Mutating a minibinder against a WYL domain-containing protein

The target is a WYL domain-containing protein from Actinomycetes.

Target sequence: MSCVEPTGDPVHRPEGFDLAESWREIADEVDRRRTPLEIQAICVPHGIGLLRMGLGDRLEVGGSTADGRIEVVIRGYNEHTLAGELAGLIEWLEVTGPPGVRDHLASIGNALVERYG

Starting binder: SEELRRLKRRFGRYAEKYFEGEGLSEEEFEEMVELGRRIAREDAEWLRDQVRNLLYYARDMVRLPEVFELDDDAYEMYVRQFKKLVEIARAAEQ

Structure prediction before any mutation:
Amino acid sequence: MSCVEPTGDPVHRPEGFDLAESWREIADEVDRRRTPLEIQAICVPHGIGLLRMGLGDRLEVGGSTADGRIEVVIRGYNEHTLAGELAGLIEWLEVTGPPGVRDHLASIGNALVERYG
Amino acid sequence: SEELRRLKRRFGRYAEKYFEGEGLSEEEFEEMVELGRRIAREDAEWLRDQVRNLLYYARDMVRLPEVFELDDDAYEMYVRQFKKLVEIARAAEQ
Repeated sequence: MSCVEPTGDPVHRPEGFDLAESWREIADEVDRRRTPLEIQAICVPHGIGLLRMGLGDRLEVGGSTADGRIEVVIRGYNEHTLAGELAGLIEWLEVTGPPGVRDHLASIGNALVERYG
Repeated sequence: SEELRRLKRRFGRYAEKYFEGEGLSEEEFEEMVELGRRIAREDAEWLRDQVRNLLYYARDMVRLPEVFELDDDAYEMYVRQFKKLVEIARAAEQ
């Protein structure tokens, strides 16, 4: 349950209800056959826009963690390709599971150090 | 076309600023919207993809204002912008 309502304060304008309805009407079917892999990660708030730019609708934004970061779910084609996409985003993002993409990221990191370090 | 590429670059600069979290002034947002309408005449699919990402971002802000520490003014701004982006997305659907 991620919905938070201000304690004792007036609710937001009724147009908020219309927005939720509008979203359902225009939300396109996600082609999960092309991006069947799902992984979990946590992202600093100021990185969410960067993730959205790069990942588009493959990003699902969830709630906050105790340390103020944001839980996300990210879809990809496979572990190898997704790890490559995420390697450039590690400054803002920590992959928390499953382990396959994390293992590929570690391999990318080792290879980078070996080649360029 | 060359003109279409130019419009897409201008749109892209506004979209990047939108994703950076400082937002767009009302004037900047309306300019981005107008660029989108012009782009849609020749490449509705491209515009639809760009607007979808902006819609997702605006929705994140409206869904989770406390997480993003929005005050009432910022929340209302994102609500207005979400509604306008929905209008653009619908126009691009044909």

Every structure and binding verdict here comes from computation rather than experiment.

1. Per the model, R63H with E93P probably lowers affinity, so both are dropped. The binder's R63, in helix 3, hydrogen-bonds to the backbone of target V61, while its E93 has no steady contact. The variant cannot be placed reliably on the target. Histidine may be too short for that bond, though proline could also disturb the end of helix 4.

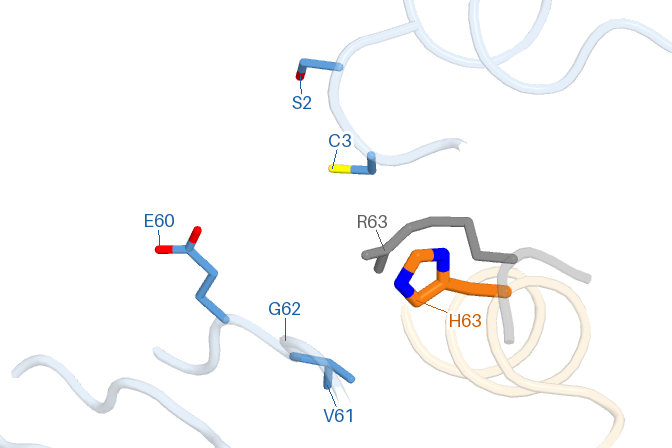
R63H near target E60, V61 and G62, with the old side chain gray, the new one orange and target residues blue. Here and below, any dashes link polar atoms that lie close in one sampled model; a bond that most other predictions lack is treated as absent in the text.

2. Swapped into the parent sequence (the best design so far), F19D and R52M severely impair predicted binding and are discarded. The binder's F19, in helix 1, rests on target G49, R52 and M53, and its own R52, in helix 3, forms a salt bridge with target D28. No dependable complex emerges, and either loss could be responsible.

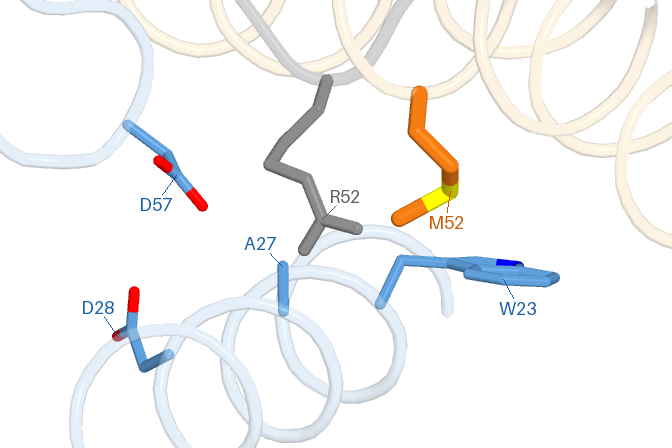
R52M beside target W23, A27, D28 and D57.

3. For L64K with K83E, the computed verdict is neutral, and the parent stays. In the binder's loop, lysine 64 lies against target V61, which leucine only grazed. In helix 4, position 83 gives up target L19 and just brushes F17. Small gains and losses may cancel.

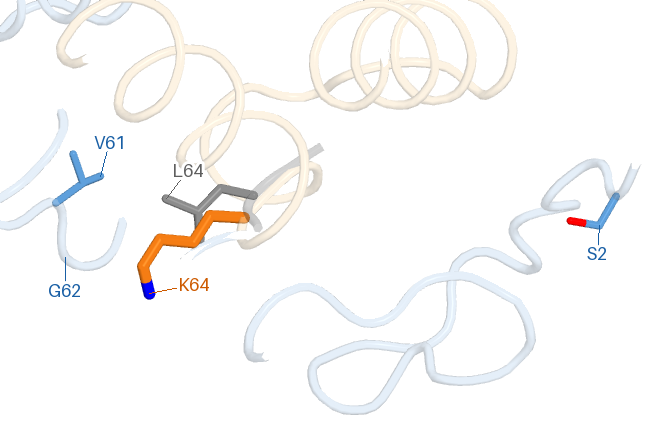
L64K beside target S2, V61 and G62.

4. The F19S/V67L variant is predicted to be a much weaker binder and is set aside. Serine removes the ring covering target G49, R52 and M53, while leucine enlarges a loop residue touching target I70. With no reliable pose, I can only suspect F19, which both large setbacks so far have replaced.

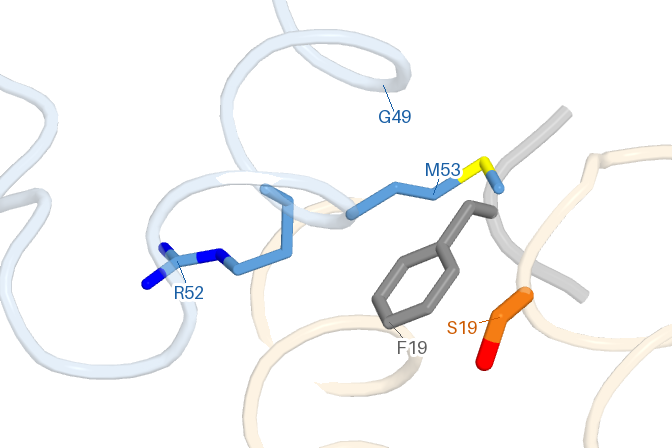
F19S beside target G49, R52 and M53.

5. Swapping in N53F and L64K is expected to leave a far weaker binder, so neither is kept. The binder's N53, in helix 3, skims target R52, M53, G56 and D57, and the variant has no trustworthy placement. Since L64K was tolerated in round 3, the likelier problem is a ring too bulky for position 53.

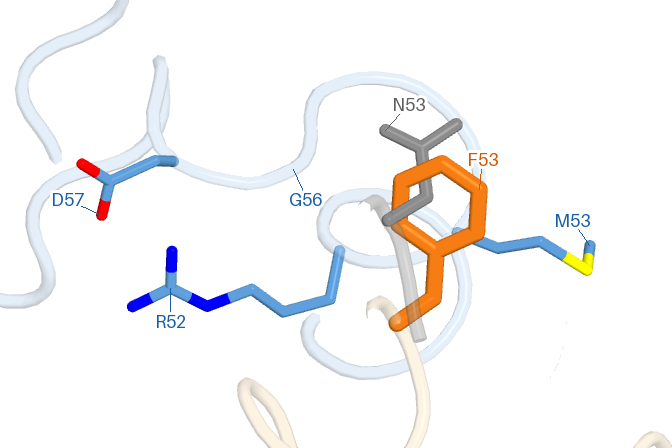
N53F beside target R52, M53, G56 and D57.

6. According to the model, V79Y with E93M probably cuts affinity sharply, and the parent stands. Both are in helix 4, where V79 meets target L19 and E93 has no stable partner. The complex becomes uncertain, plausibly because tyrosine crowds a space that suits valine.

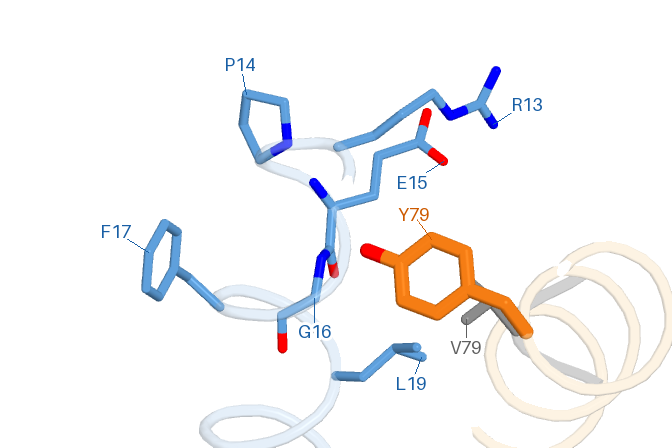
V79Y overlaid on the parent's pose, near target R13, F17 and L19.

7. Put into the parent, N53W and V79L badly impair modelled binding and are rejected. Both enlarge binder side chains, one facing target G56 and its neighbors, the other target L19. No convincing pose results. Crowding would fit rounds 5 and 6 too, although neither position is tested alone.

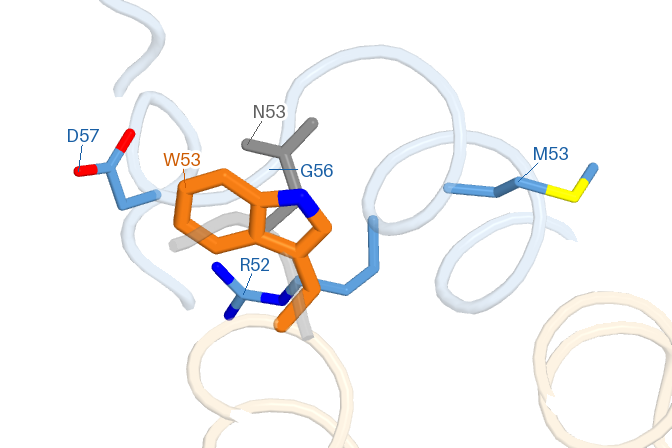
N53W beside target R52, M53, G56 and D57.

8. The prediction for F68L with K83Y is strongly destabilizing for binding, so the parent remains. The binder's loop residue F68 sits on target I48 and I70, and its K83 on target L19. The model cannot settle on a complex. Leucine may cover that hydrophobic patch poorly, or tyrosine may not fit at 83.

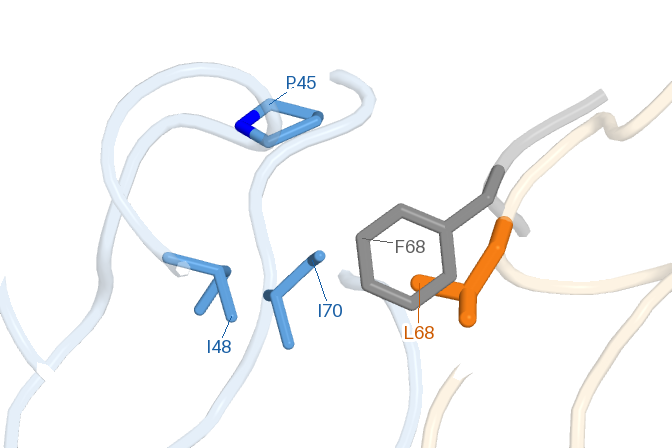
F68L overlaid on the parent's pose, near target P45, I48 and I70.

9. Built from the parent, the Y56R/V67S variant is the stronger predicted binder and becomes the new parent. In helix 3, arginine keeps tyrosine's contacts with target W23, R52 and D57, and in the loop serine still touches target I70. Arginine could suit the aromatic W23 and acidic D57, despite the nearby positive charge of target R52. The largely unchanged contacts don't reveal which mutation helps.

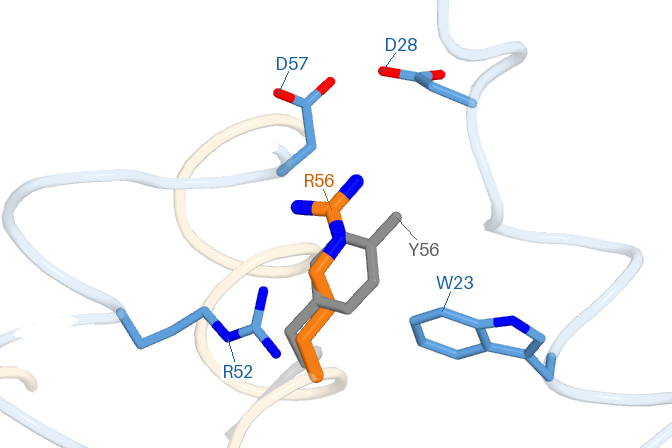
Y56R among target W23, D28, R52 and D57.

10. Introducing D72E and E76F should leave an about equally good binder, by the model's estimate, and neither is retained. In helix 4, position 72 loses its contact with target H12, and 76 finds no steady partner before or after. Both seem peripheral.

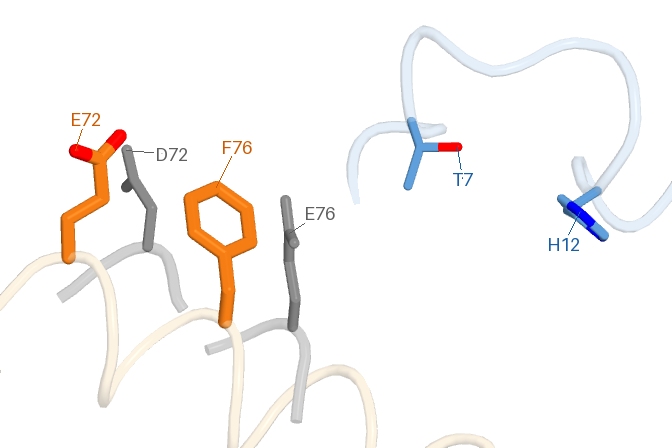
D72E and E76F with target T7 and H12.

11. Per the model, D49Y with L55I probably boosts affinity, and both carry forward. In helix 3, Y49 grazes target G56 where aspartate had no lasting contact, and I55 keeps leucine's place on target W23 and I26. Elsewhere, binder N53 settles against target G56, and binder R52 and R63 gain hydrogen bonds to the backbones of target I26 and G62, respectively. The helix may be seating more snugly.

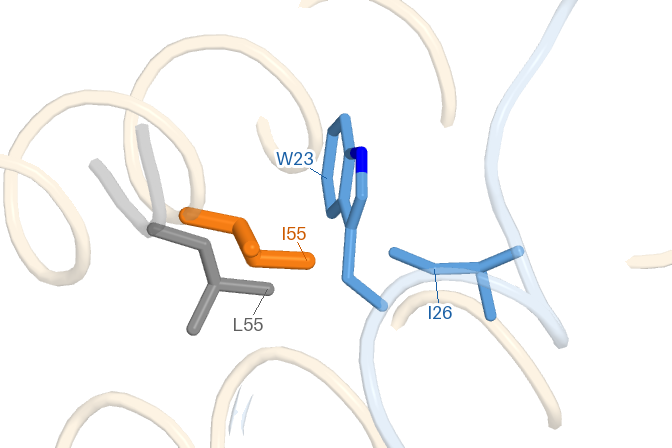
L55I against target W23 and I26.

12. Added to the parent, F19S and D60I greatly impair predicted binding and are dropped. Besides removing the F19 ring, this pair replaces the helix 3 aspartate that touches target V61 and forms a salt bridge with target R52. Both changes take a partner from that arginine, which may explain why no credible pose remains.

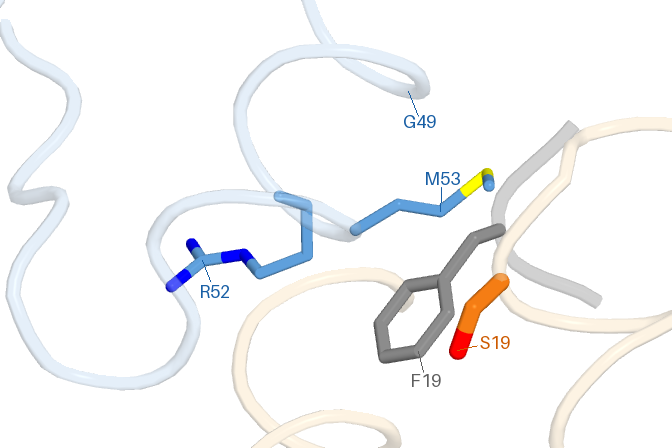
F19S next to target G49, R52 and M53.

13. For R52M with E93K, the computed verdict is stabilizing for binding, making this the parent. Binder position 52 trades its salt bridge to target D28 and its bond to the I26 backbone for nonpolar packing on W23 and I26. Binder R48 takes over that backbone bond, and K93 just reaches target D28. The salt bridge looks dispensable, which points to F19D as the trouble in round 2.

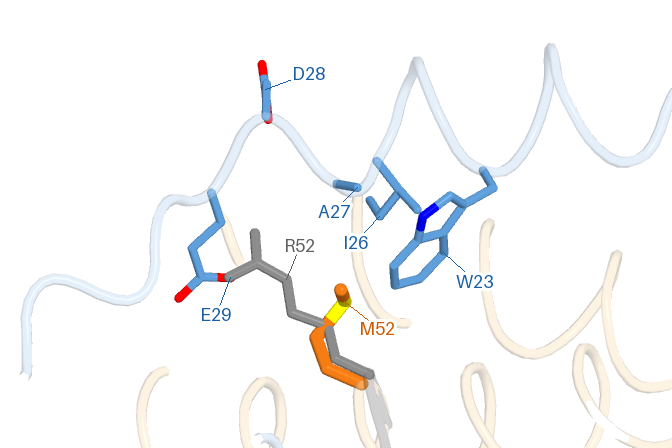
R52M near target W23, I26 and D28.

14. The P65G/F68Y variant comes out as a far weaker binder in the prediction and is not kept. In the loop, G65 gains a backbone hydrogen bond with target R13, while Y68 leaves target P45, I48 and I70 to bond with the S64 backbone. Binder R63 loses its bonds to target V61 and G62. Glycine's flexibility or tyrosine's hydroxyl may pull the loop off its hydrophobic seat.

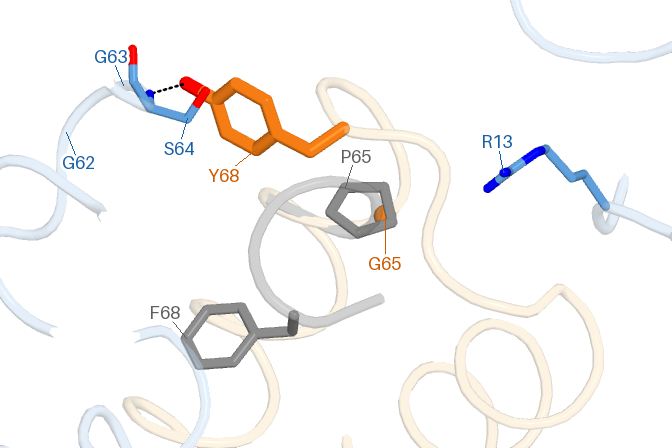
F68Y and P65G near target R13, G62, G63 and S64, with the old binder overlaid on the new pose.

15. Swapping in R59M and F68W is predicted to weaken binding greatly, so the parent holds. The binder's R59, in helix 3, lies along target L19 and W23, and its F68 covers target P45, I48 and I70. The variant's placement is unresolved. Tryptophan may overfill that patch, though losing the arginine could matter too.

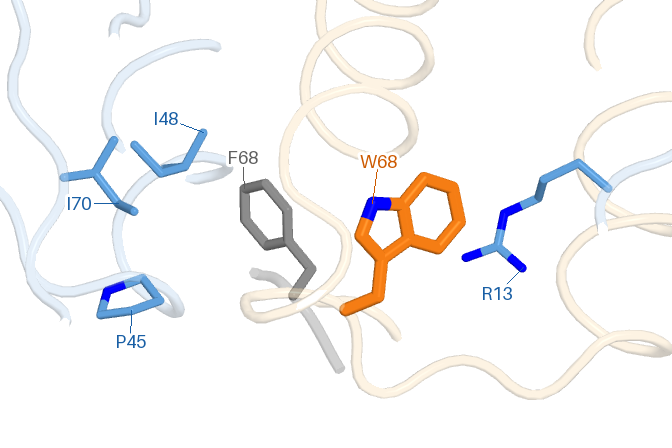
F68W near target R13, P45, I48 and I70.

16. In the model, F19E with D72L probably lowers affinity steeply, and both are discarded. Binder D72 only brushes target V11, whereas F19 covers target G49, R52 and M53. No reliable complex appears. Glutamate might seem a match for target R52, but this surface apparently prefers a nonpolar ring.

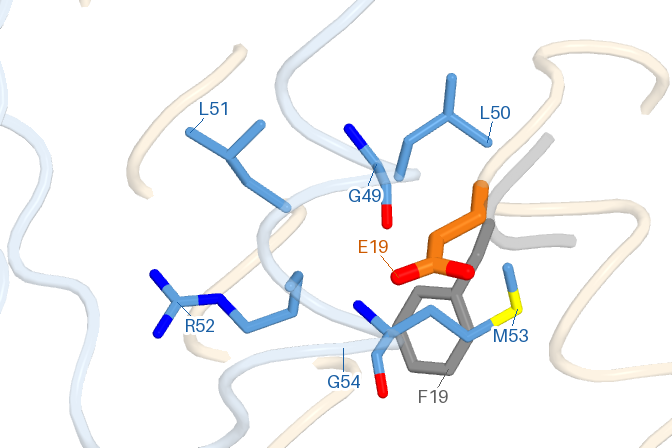
F19E overlaid on the parent's pose, near target G49, R52 and M53.

The best design is the round 13 parent, carrying D49Y, R52M, L55I, Y56R, V67S and E93K. It is predicted to bind far better than the start, with a confidently modelled interface.

Final binder: SEELRRLKRRFGRYAEKYFEGEGLSEEEFEEMVELGRRIAREDAEWLRYQVMNLIRYARDMVRLPESFELDDDAYEMYVRQFKKLVEIARAAKQ

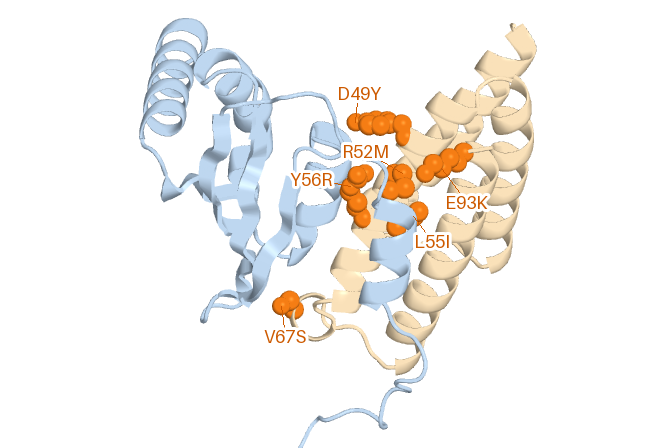
The final complex, with the target pale blue, the binder pale orange and side chains that differ from the start as orange spheres.

Since the mutations come in pairs, advice on single positions is an inference. The predictions favor phenylalanine at binder position 19, over target G49, R52 and M53, and at 68, over target P45, I48 and I70. Every variant replacing either does far worse.

Along helix 3, they favor nonpolar M52 and I55 and the long arginines R56 and R59 around target W23, with binder Y57 on target I48 and G49. The polar anchors to keep are binder D60 with target R52, binder R63 with the target V61 and G62 backbone, binder R48 with the target I26 backbone, and binder R90 with target E25. A small serine suits binder position 67, where it hydrogen-bonds to target S64. From helix 4, hydrophobic V79, F82 and V86 cover the target's stretch from F17 to I26.

The predictions argue against polar or acidic residues at binder position 19, aromatic rings at 53, larger side chains at 79, and changes that draw the loop away from target I48 and I70.